The target was a periplasmic heavy metal sensor from Chitinophagaceae, possibly a single domain of it: MGFFQKLLGGNKGGGKMADLLQTLITDLNLDQNQVAKLKEAFQSFKQQRQSIKSTGGDRSQIQQARAQMTQQMMGFLNDQQKQIFAANAAKYDGILHQE

The starting nanobody, numbered sequentially rather than by an antibody scheme, was: QVQLVESGGGLVQAEGSLRLSCLVSGDVPDLLLIGWYRQAPGKQREFVARIILDDFIDYADSVRGRFTISKDNSKKTLYLQMGSLQPEDTAVYYCRLIVGGDYWGQGTQVTVSS

In silico complex, binder last:
């Protein structure tokens, strides 16, 4: 059991976030520049998450970091993409809050 | 225009190894959402492995521990190292890129004999 989790590169928490990122890129038909900007937004989120975890932060700080990533994304989406995102907001929240 | 060309398939004995390559050509600076799928005769195409934003690597349960996905952005090439191959791995293997569109290669046949 533990060996297979190490073999997966320690990205066990990436299932929900990886699914969200692929779903967003696909649903919004992000172009190459937008995907690069999404990567930047995600890297900023990852750094914040690491800092919050290392200082013993809580779930609300993680949720605030996710909200900041969403705000960054809105800055590079066009109007049609924003409409698609808004129409599917419950789906995107559901991916992150799968239990 | 974006084109994906798979190579490296062939006939291999059970427990053997193969390495697949997918060369991406066209105006794509980075391979940020790219992966492998496969389709056995008479079955639906299924997910095998993917790389997302250089941070996530996911595998289907059926191949976890036996297959390794990797890429070389400078060569615009995606790889799939397949080890401990079984007859159930026999399929056409496709590479898929999702950036500004959903692009598929033509596929490369992998046949694993018992």
């Amino acid at each position: 059991m533990g060996f297979f989790q190490k073999l997966l590169g320690g990205n066990k928490g990436g299932g929900k976030m990886a699914d969200l990122l692929q779903t967003l890129i696909t649903d919004l038909n992000l172009d190459q520049n937008q995907v690069a900007k999404l990567k930047e937004a995600f890297q900023s989120f990852k750094q914040q998450r690491q800092s919050i975890k290392s200082t013993g932060g809580d779930r609300s700080q993680i949720q605030q970091a996710r909200a900041q990533m969403t705000q960054q994304m809105m800055g590079f989406l066009n109007d049609q993409q924003k409409q698609i995102f808004a129409a599917n907001a419950a789906k995107y929240d559901g991916i992150l809050h799968q239990e | 225009q974006v084109q994906l060309v798979e190579s490296g398939g062939g006939l291999v004995q059970a427990e053997g190894s193969l390495r697949l390559s997918c060369l991406v050509s066209g105006d794509v600076p980075d391979l940020l959402l790219i992966g492998w799928y496969r389709q056995a005769p008479g079955k639906q195409r299924e997910f095998v492995a993917r790389i997302i934003l250089d941070d996530f690597i996911d595998y289907a349960d059926s191949v976890r521990g036996r297959f390794t996905i990797s890429k070389d952005n400078s060569k615009k090439t995606l790889y799939l190292q397949m080890g401990s191959l079984q007859p159930e791995d026999t399929a056409v293997y496709y590479c898929r890129l999702i950036v500004g569109g959903d692009y598929w290669g033509q596929g490369t046949q992998v046949t694993v004999s018992s």

All structures and binding outcomes described here came from a model, and none was measured.

The first variant, I57→L, left predicted binding essentially unchanged. In CDR2, isoleucine had only grazed target L8 and N11, and leucine likewise brushed N11 and G13. Exchanging similar side chains at the edge of the interface apparently mattered little, and the starting sequence remained the working design.

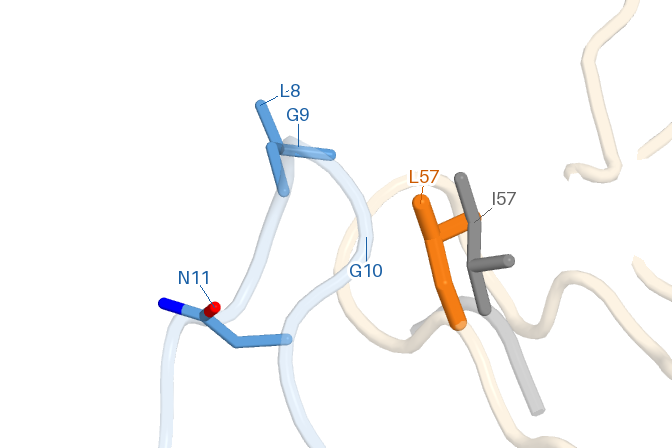
I57→L near target L8 and N11, with the old side chain gray, the new one orange and target residues blue. The close-ups each come from a single predicted structure, whose polar contacts are dashed; some don't hold up in repeat predictions, and the text doesn't count them.

L33→F + Y59→W was less likely to bind, by the model. L33 in CDR1 had rested against target Q22 and I25, while Y59 in CDR2 had no lasting contact. The variant could not be placed reliably, so neither enlargement could be singled out, and both were dropped.

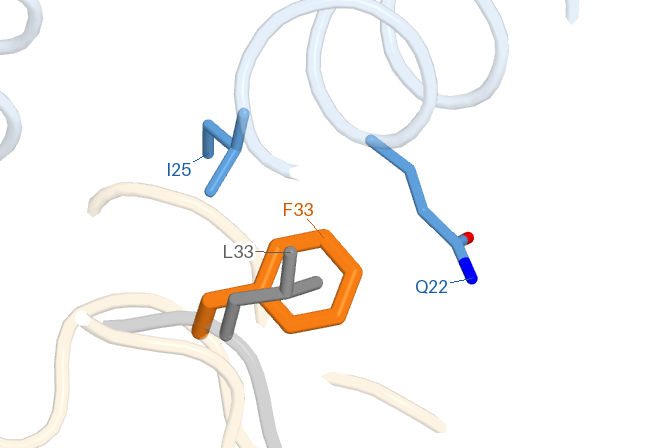
L33→F beside target Q22 and I25.

R50→G was predicted to diminish binding sharply. This CDR2 arginine had formed a salt bridge with target D19 and a hydrogen bond with Q22. Glycine has no side chain to supply either, which probably explains why no dependable complex emerged.

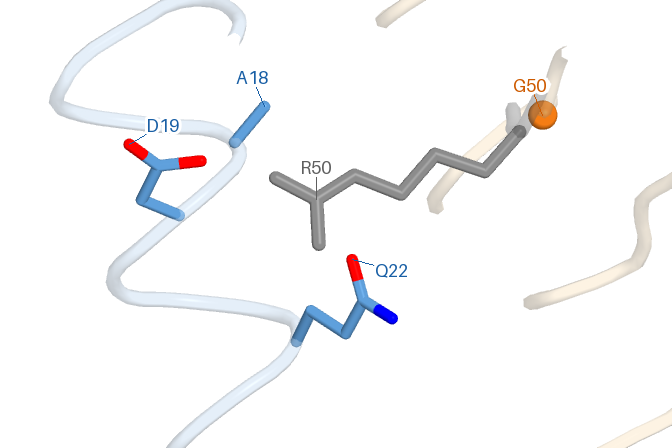
R50→G with target A18, D19 and Q22.

With R50→S, predicted binding was also greatly reduced, and the pose was again uncertain. Serine can form hydrogen bonds, but it is short and neutral. Reaching target D19 and Q22 seemed to take length and charge as well as polarity, and R50 stayed.

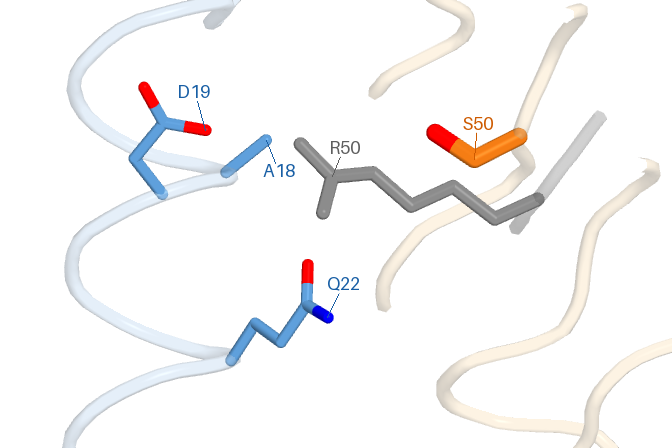
R50→S near target A18, D19 and Q22.

D54→Q made the nanobody far less likely to bind, by the model. The CDR2 aspartate had lain against target K39 in a salt bridge, whereas the glutamine variant had no trustworthy pose. A neutral amide evidently could not replace the negative charge, although its extra length may have contributed.

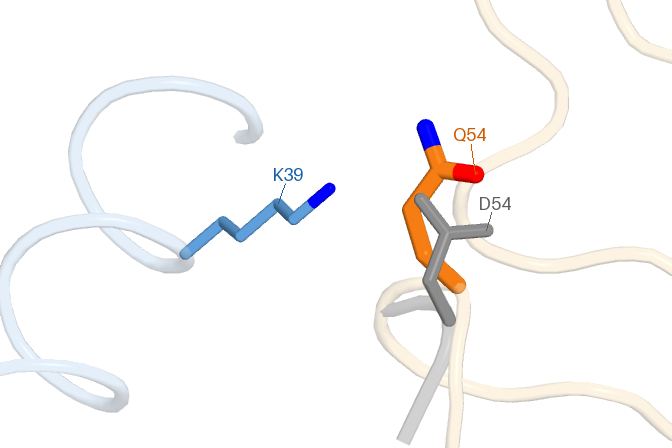
D54→Q by target K39, with the variant laid onto the earlier design's pose.

Predicted binding held about steady with L53→M. Leucine in CDR2 had contacted target L21 and K39. Methionine kept both, reached V35 and L38, and hydrogen-bonded to K39 through the backbone. Meanwhile, binder D54 and D55 lost their packing against target K39 and F42, respectively. Gains and losses may have cancelled, and leucine was retained.

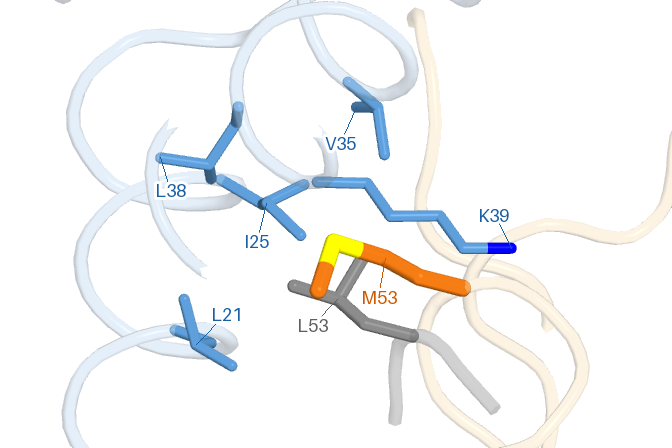
L53→M among target L21, I25, V35, L38 and K39.

F56→T was predicted to diminish binding severely. The CDR2 ring had covered a largely nonpolar patch made of target G14, M17, A18, L21 and F42. Threonine, small and partly polar, was probably unable to fill that space, and the model settled on no clear arrangement.

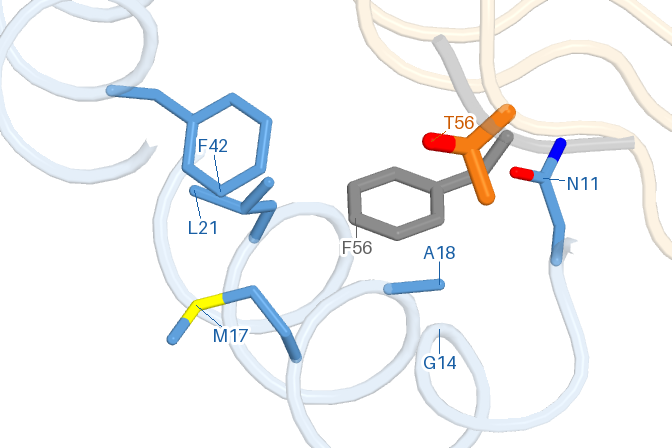
F56→T near target M17, A18, L21 and F42, with the variant superimposed on the earlier design's pose.

F56→M improved predicted binding. Methionine held on to target M17, A18 and F42 while giving up G14 and L21, and binder L53 replaced D55 against target F42. A flexible hydrophobic chain may have fitted the patch more comfortably than a rigid ring, even though it touched less. This variant became the working design.

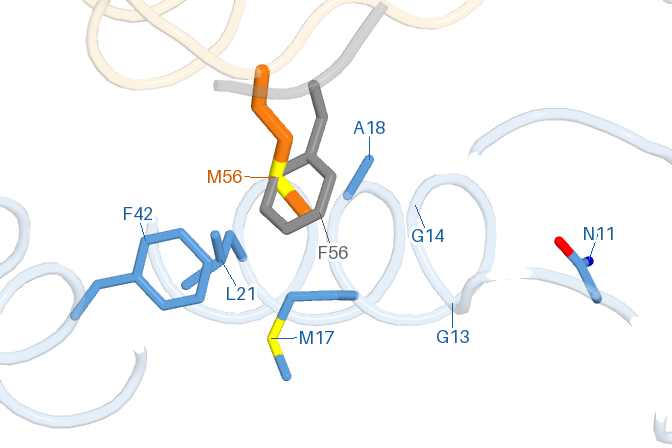
F56→M among target G14, M17, A18, L21 and F42.

After I52→L, binding was far less likely, by the model. In the starting complex, this CDR2 isoleucine had sat against target A18 and L21; with leucine, the pose became unreliable. The two are equally hydrophobic, so the position of the branch presumably mattered, either for the fit or for the loop's shape.

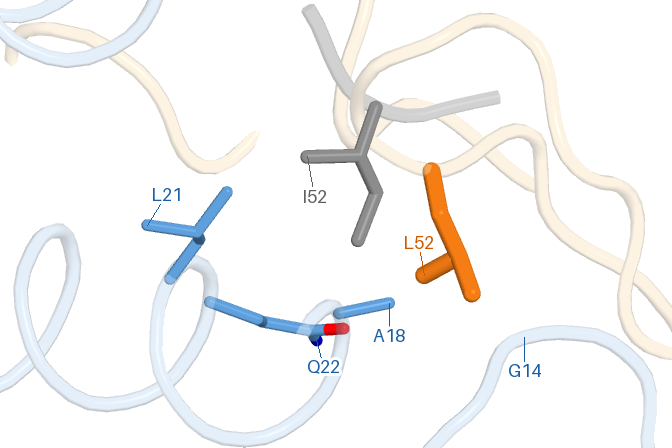
I52→L next to target A18, L21 and Q22.

L33→F + Y59→F reduced predicted binding. F33 met target Q22 and I25 just as leucine had, and F59 skimmed N11, G13 and G14, where tyrosine had made no steady contact. Binder D55 also gained packing against target K46. These contacts did not explain the decline, and the pair was discarded.

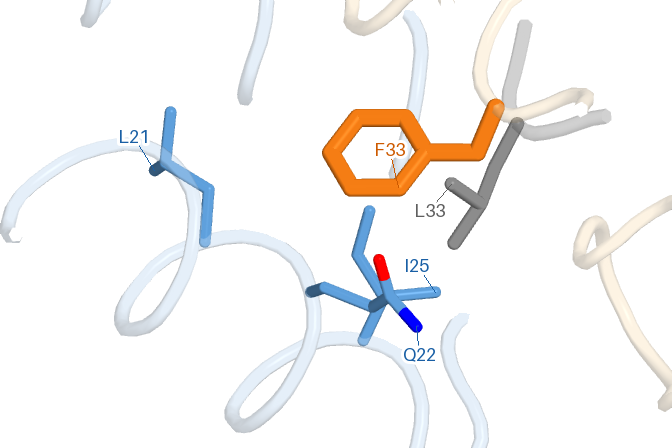
L33→F alongside target L21, Q22 and I25.

M56→F + G101→E was predicted to diminish binding greatly. M56 had contacted target M17, A18 and F42, and G101 in CDR3 had lightly touched N29. The variant amounted to the starting sequence with a glutamate at 101, yet unlike that sequence it had no clear pose. This implicated the glutamate, perhaps because the loop needed glycine's small size or flexibility.

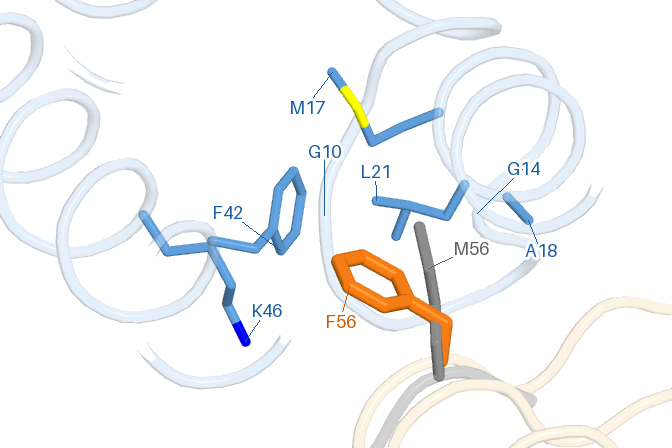
M56→F with target M17, A18, L21 and F42.

P29→S was predicted to boost binding. Proline in CDR1 had simply leaned on target Q32, whereas serine hydrogen-bonded to it through both backbone and side chain. Serine offers a backbone NH and a hydroxyl that proline lacks, a plausible advantage beside a glutamine. Binder L53 also gained packing with target L38, and D55 with K46. S29 joined M56 in the working design.

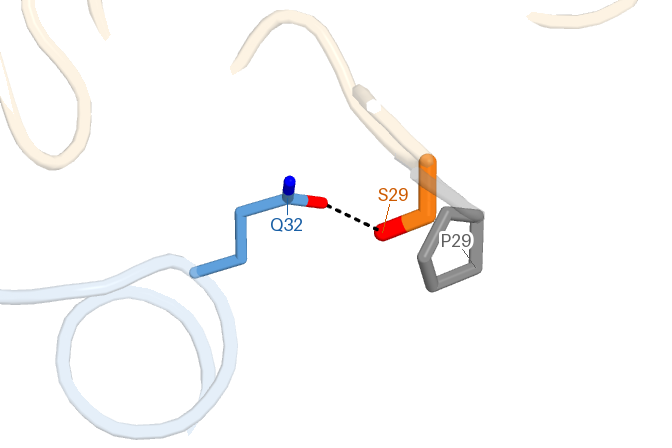
P29→S beside target Q32.

L53→E left predicted binding much reduced, with no credible pose. Leucine had been nestled against target L38, K39 and F42. Despite the nearby lysine, a carboxylate probably suited these mostly hydrophobic surroundings poorly, consistent with the earlier tolerance of methionine.

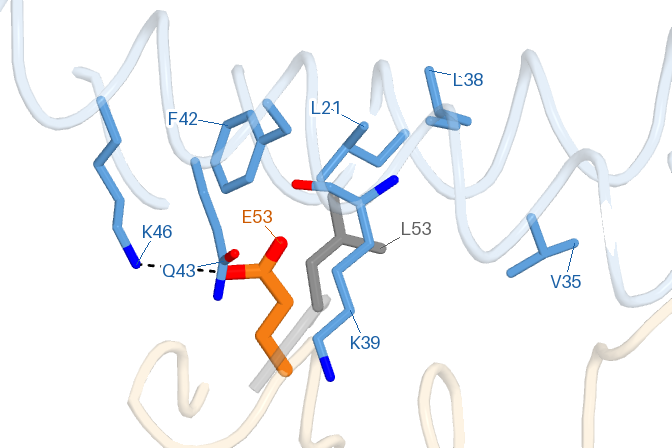
L53→E near target L21, L38, K39 and F42.

L33→F + I34→V was more likely to bind, by the model. The pose shifted, and F33 extended leucine's contacts with target Q22 and I25 to the hydrophobic L21, V35 and L38. Position 34, also in CDR1, made no lasting contact before or after. Binder L32 moved from target A36 to K39 and I98 gained I25, while I52 lost A18 and L53 lost L38.

The smaller valine may have let the ring settle more deeply than in the earlier F33 variants. However, neither mutation was tried alone and the background had changed, so the credit belonged to the pair. Both entered the working design.

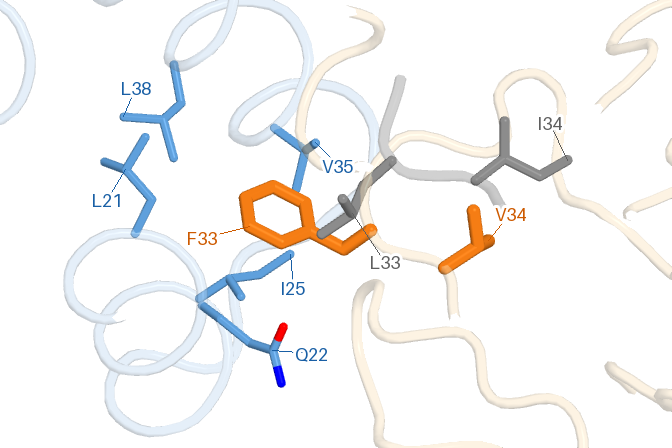
L33→F + I34→V with target L21, Q22, I25, V35 and L38.

For S29→L + F33→W, predicted binding was sharply reduced. L29 kept the backbone hydrogen bond to target Q32 but lost the side-chain one. W33 retained Q22 and I25 but no longer reached L21, V35 or L38, perhaps being too bulky to sit as deeply. Hydrogen bonds from binder Y37 to target Q22 and from D58 to the G14 backbone also disappeared. Either mutation could have been responsible.

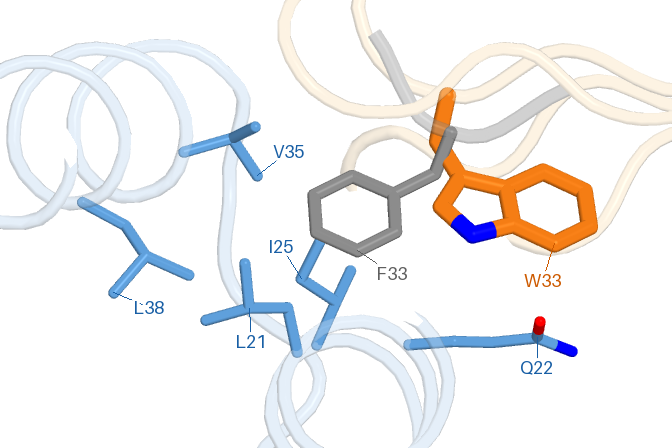
F33→W among target L21, Q22, I25, V35 and L38.

M56→L made little difference to predicted binding. Leucine preserved the contacts with target M17, A18 and F42 but not G14, so this patch seemed to accept either aliphatic chain. Binder I52 and L53 gained some hydrophobic packing, while D58 lost its bond to target G14 and lay near the like-charged D19. The working design kept methionine.

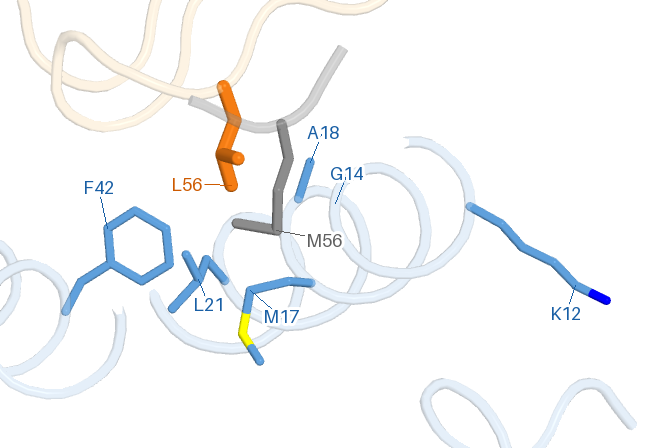
M56→L with target G14, M17, A18 and F42.

R50→K + V99→I was far less likely to bind, by the model. R50 had engaged target A18, D19 and Q22, and V99 in CDR3 had rested on Q32; the variant could not be positioned with confidence. Lysine keeps the charge but lacks arginine's broad hydrogen-bonding head. That explanation fitted the other replacements of R50, though a contribution from I99 could not be excluded.

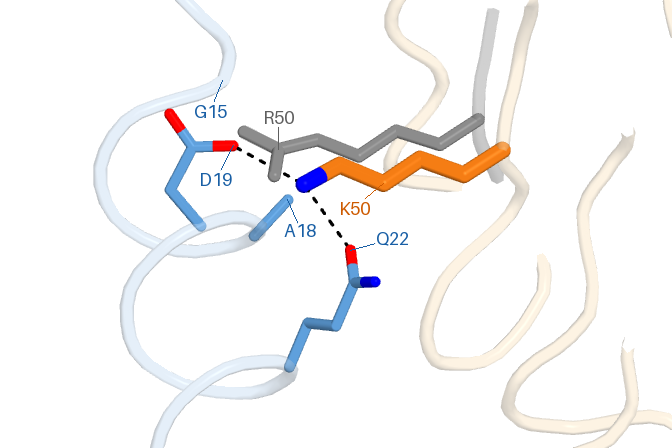
R50→K near target A18, D19 and Q22.

V28→L + R96→I was predicted to diminish binding steeply. In CDR1, L28 pressed against target Q32, which valine had only grazed, while in CDR3, I96 lost arginine's faint contact with Q22. The pose moved, costing binder S29 its side-chain bond to target Q32 and F33 its contacts with L21 and V35. New packing elsewhere apparently did not compensate, and neither mutation was kept.

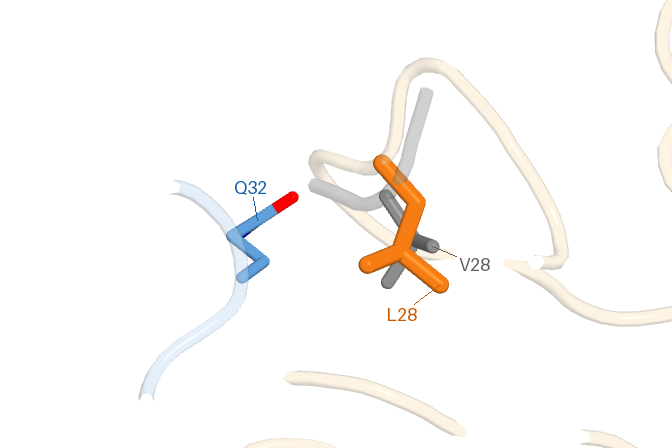
V28→L by target Q32, with the old binder laid onto the new pose.

The best design overall carried P29→S + L33→F + I34→V + F56→M. Its modelled interface was confident, and its predicted binding was greatly improved over the start: QVQLVESGGGLVQAEGSLRLSCLVSGDVSDLLFVGWYRQAPGKQREFVARIILDDMIDYADSVRGRFTISKDNSKKTLYLQMGSLQPEDTAVYYCRLIVGGDYWGQGTQVTVSS

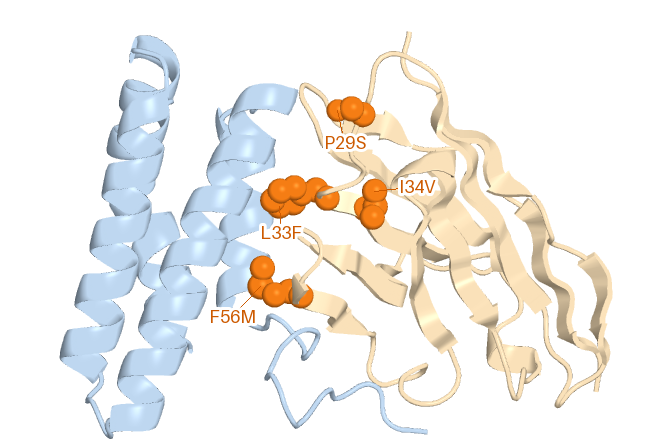
The whole final complex, with the target pale blue, the binder pale orange and side chains that differ from the start as orange spheres.

The predictions favored well-fitted hydrophobic side chains against the target's helices. Binder F33, introduced together with V34, covered target L21, Q22, I25, V35 and L38. Methionine or leucine at binder 56 suited target M17, A18 and F42, either also served at 53 beside target K39 and F42, and 52 preferred isoleucine to leucine.

Around that core, the model favored complementary charges and hydrogen bonds: binder R50 with target D19 and Q22, D54 with K39, and S29 with Q32. Binder D55, never varied, paired with target K46, while G100 and G101 made backbone hydrogen bonds to target L30 and N29.

By the same predictions, the changes to avoid were replacing R50, neutralizing D54, putting glutamate at 53 or 101, and placing a small polar residue at 56. More tentatively, because they came in pairs, so were tryptophan at 33, leucine at 28 or 29, isoleucine at 96 or 99, and replacements of Y59.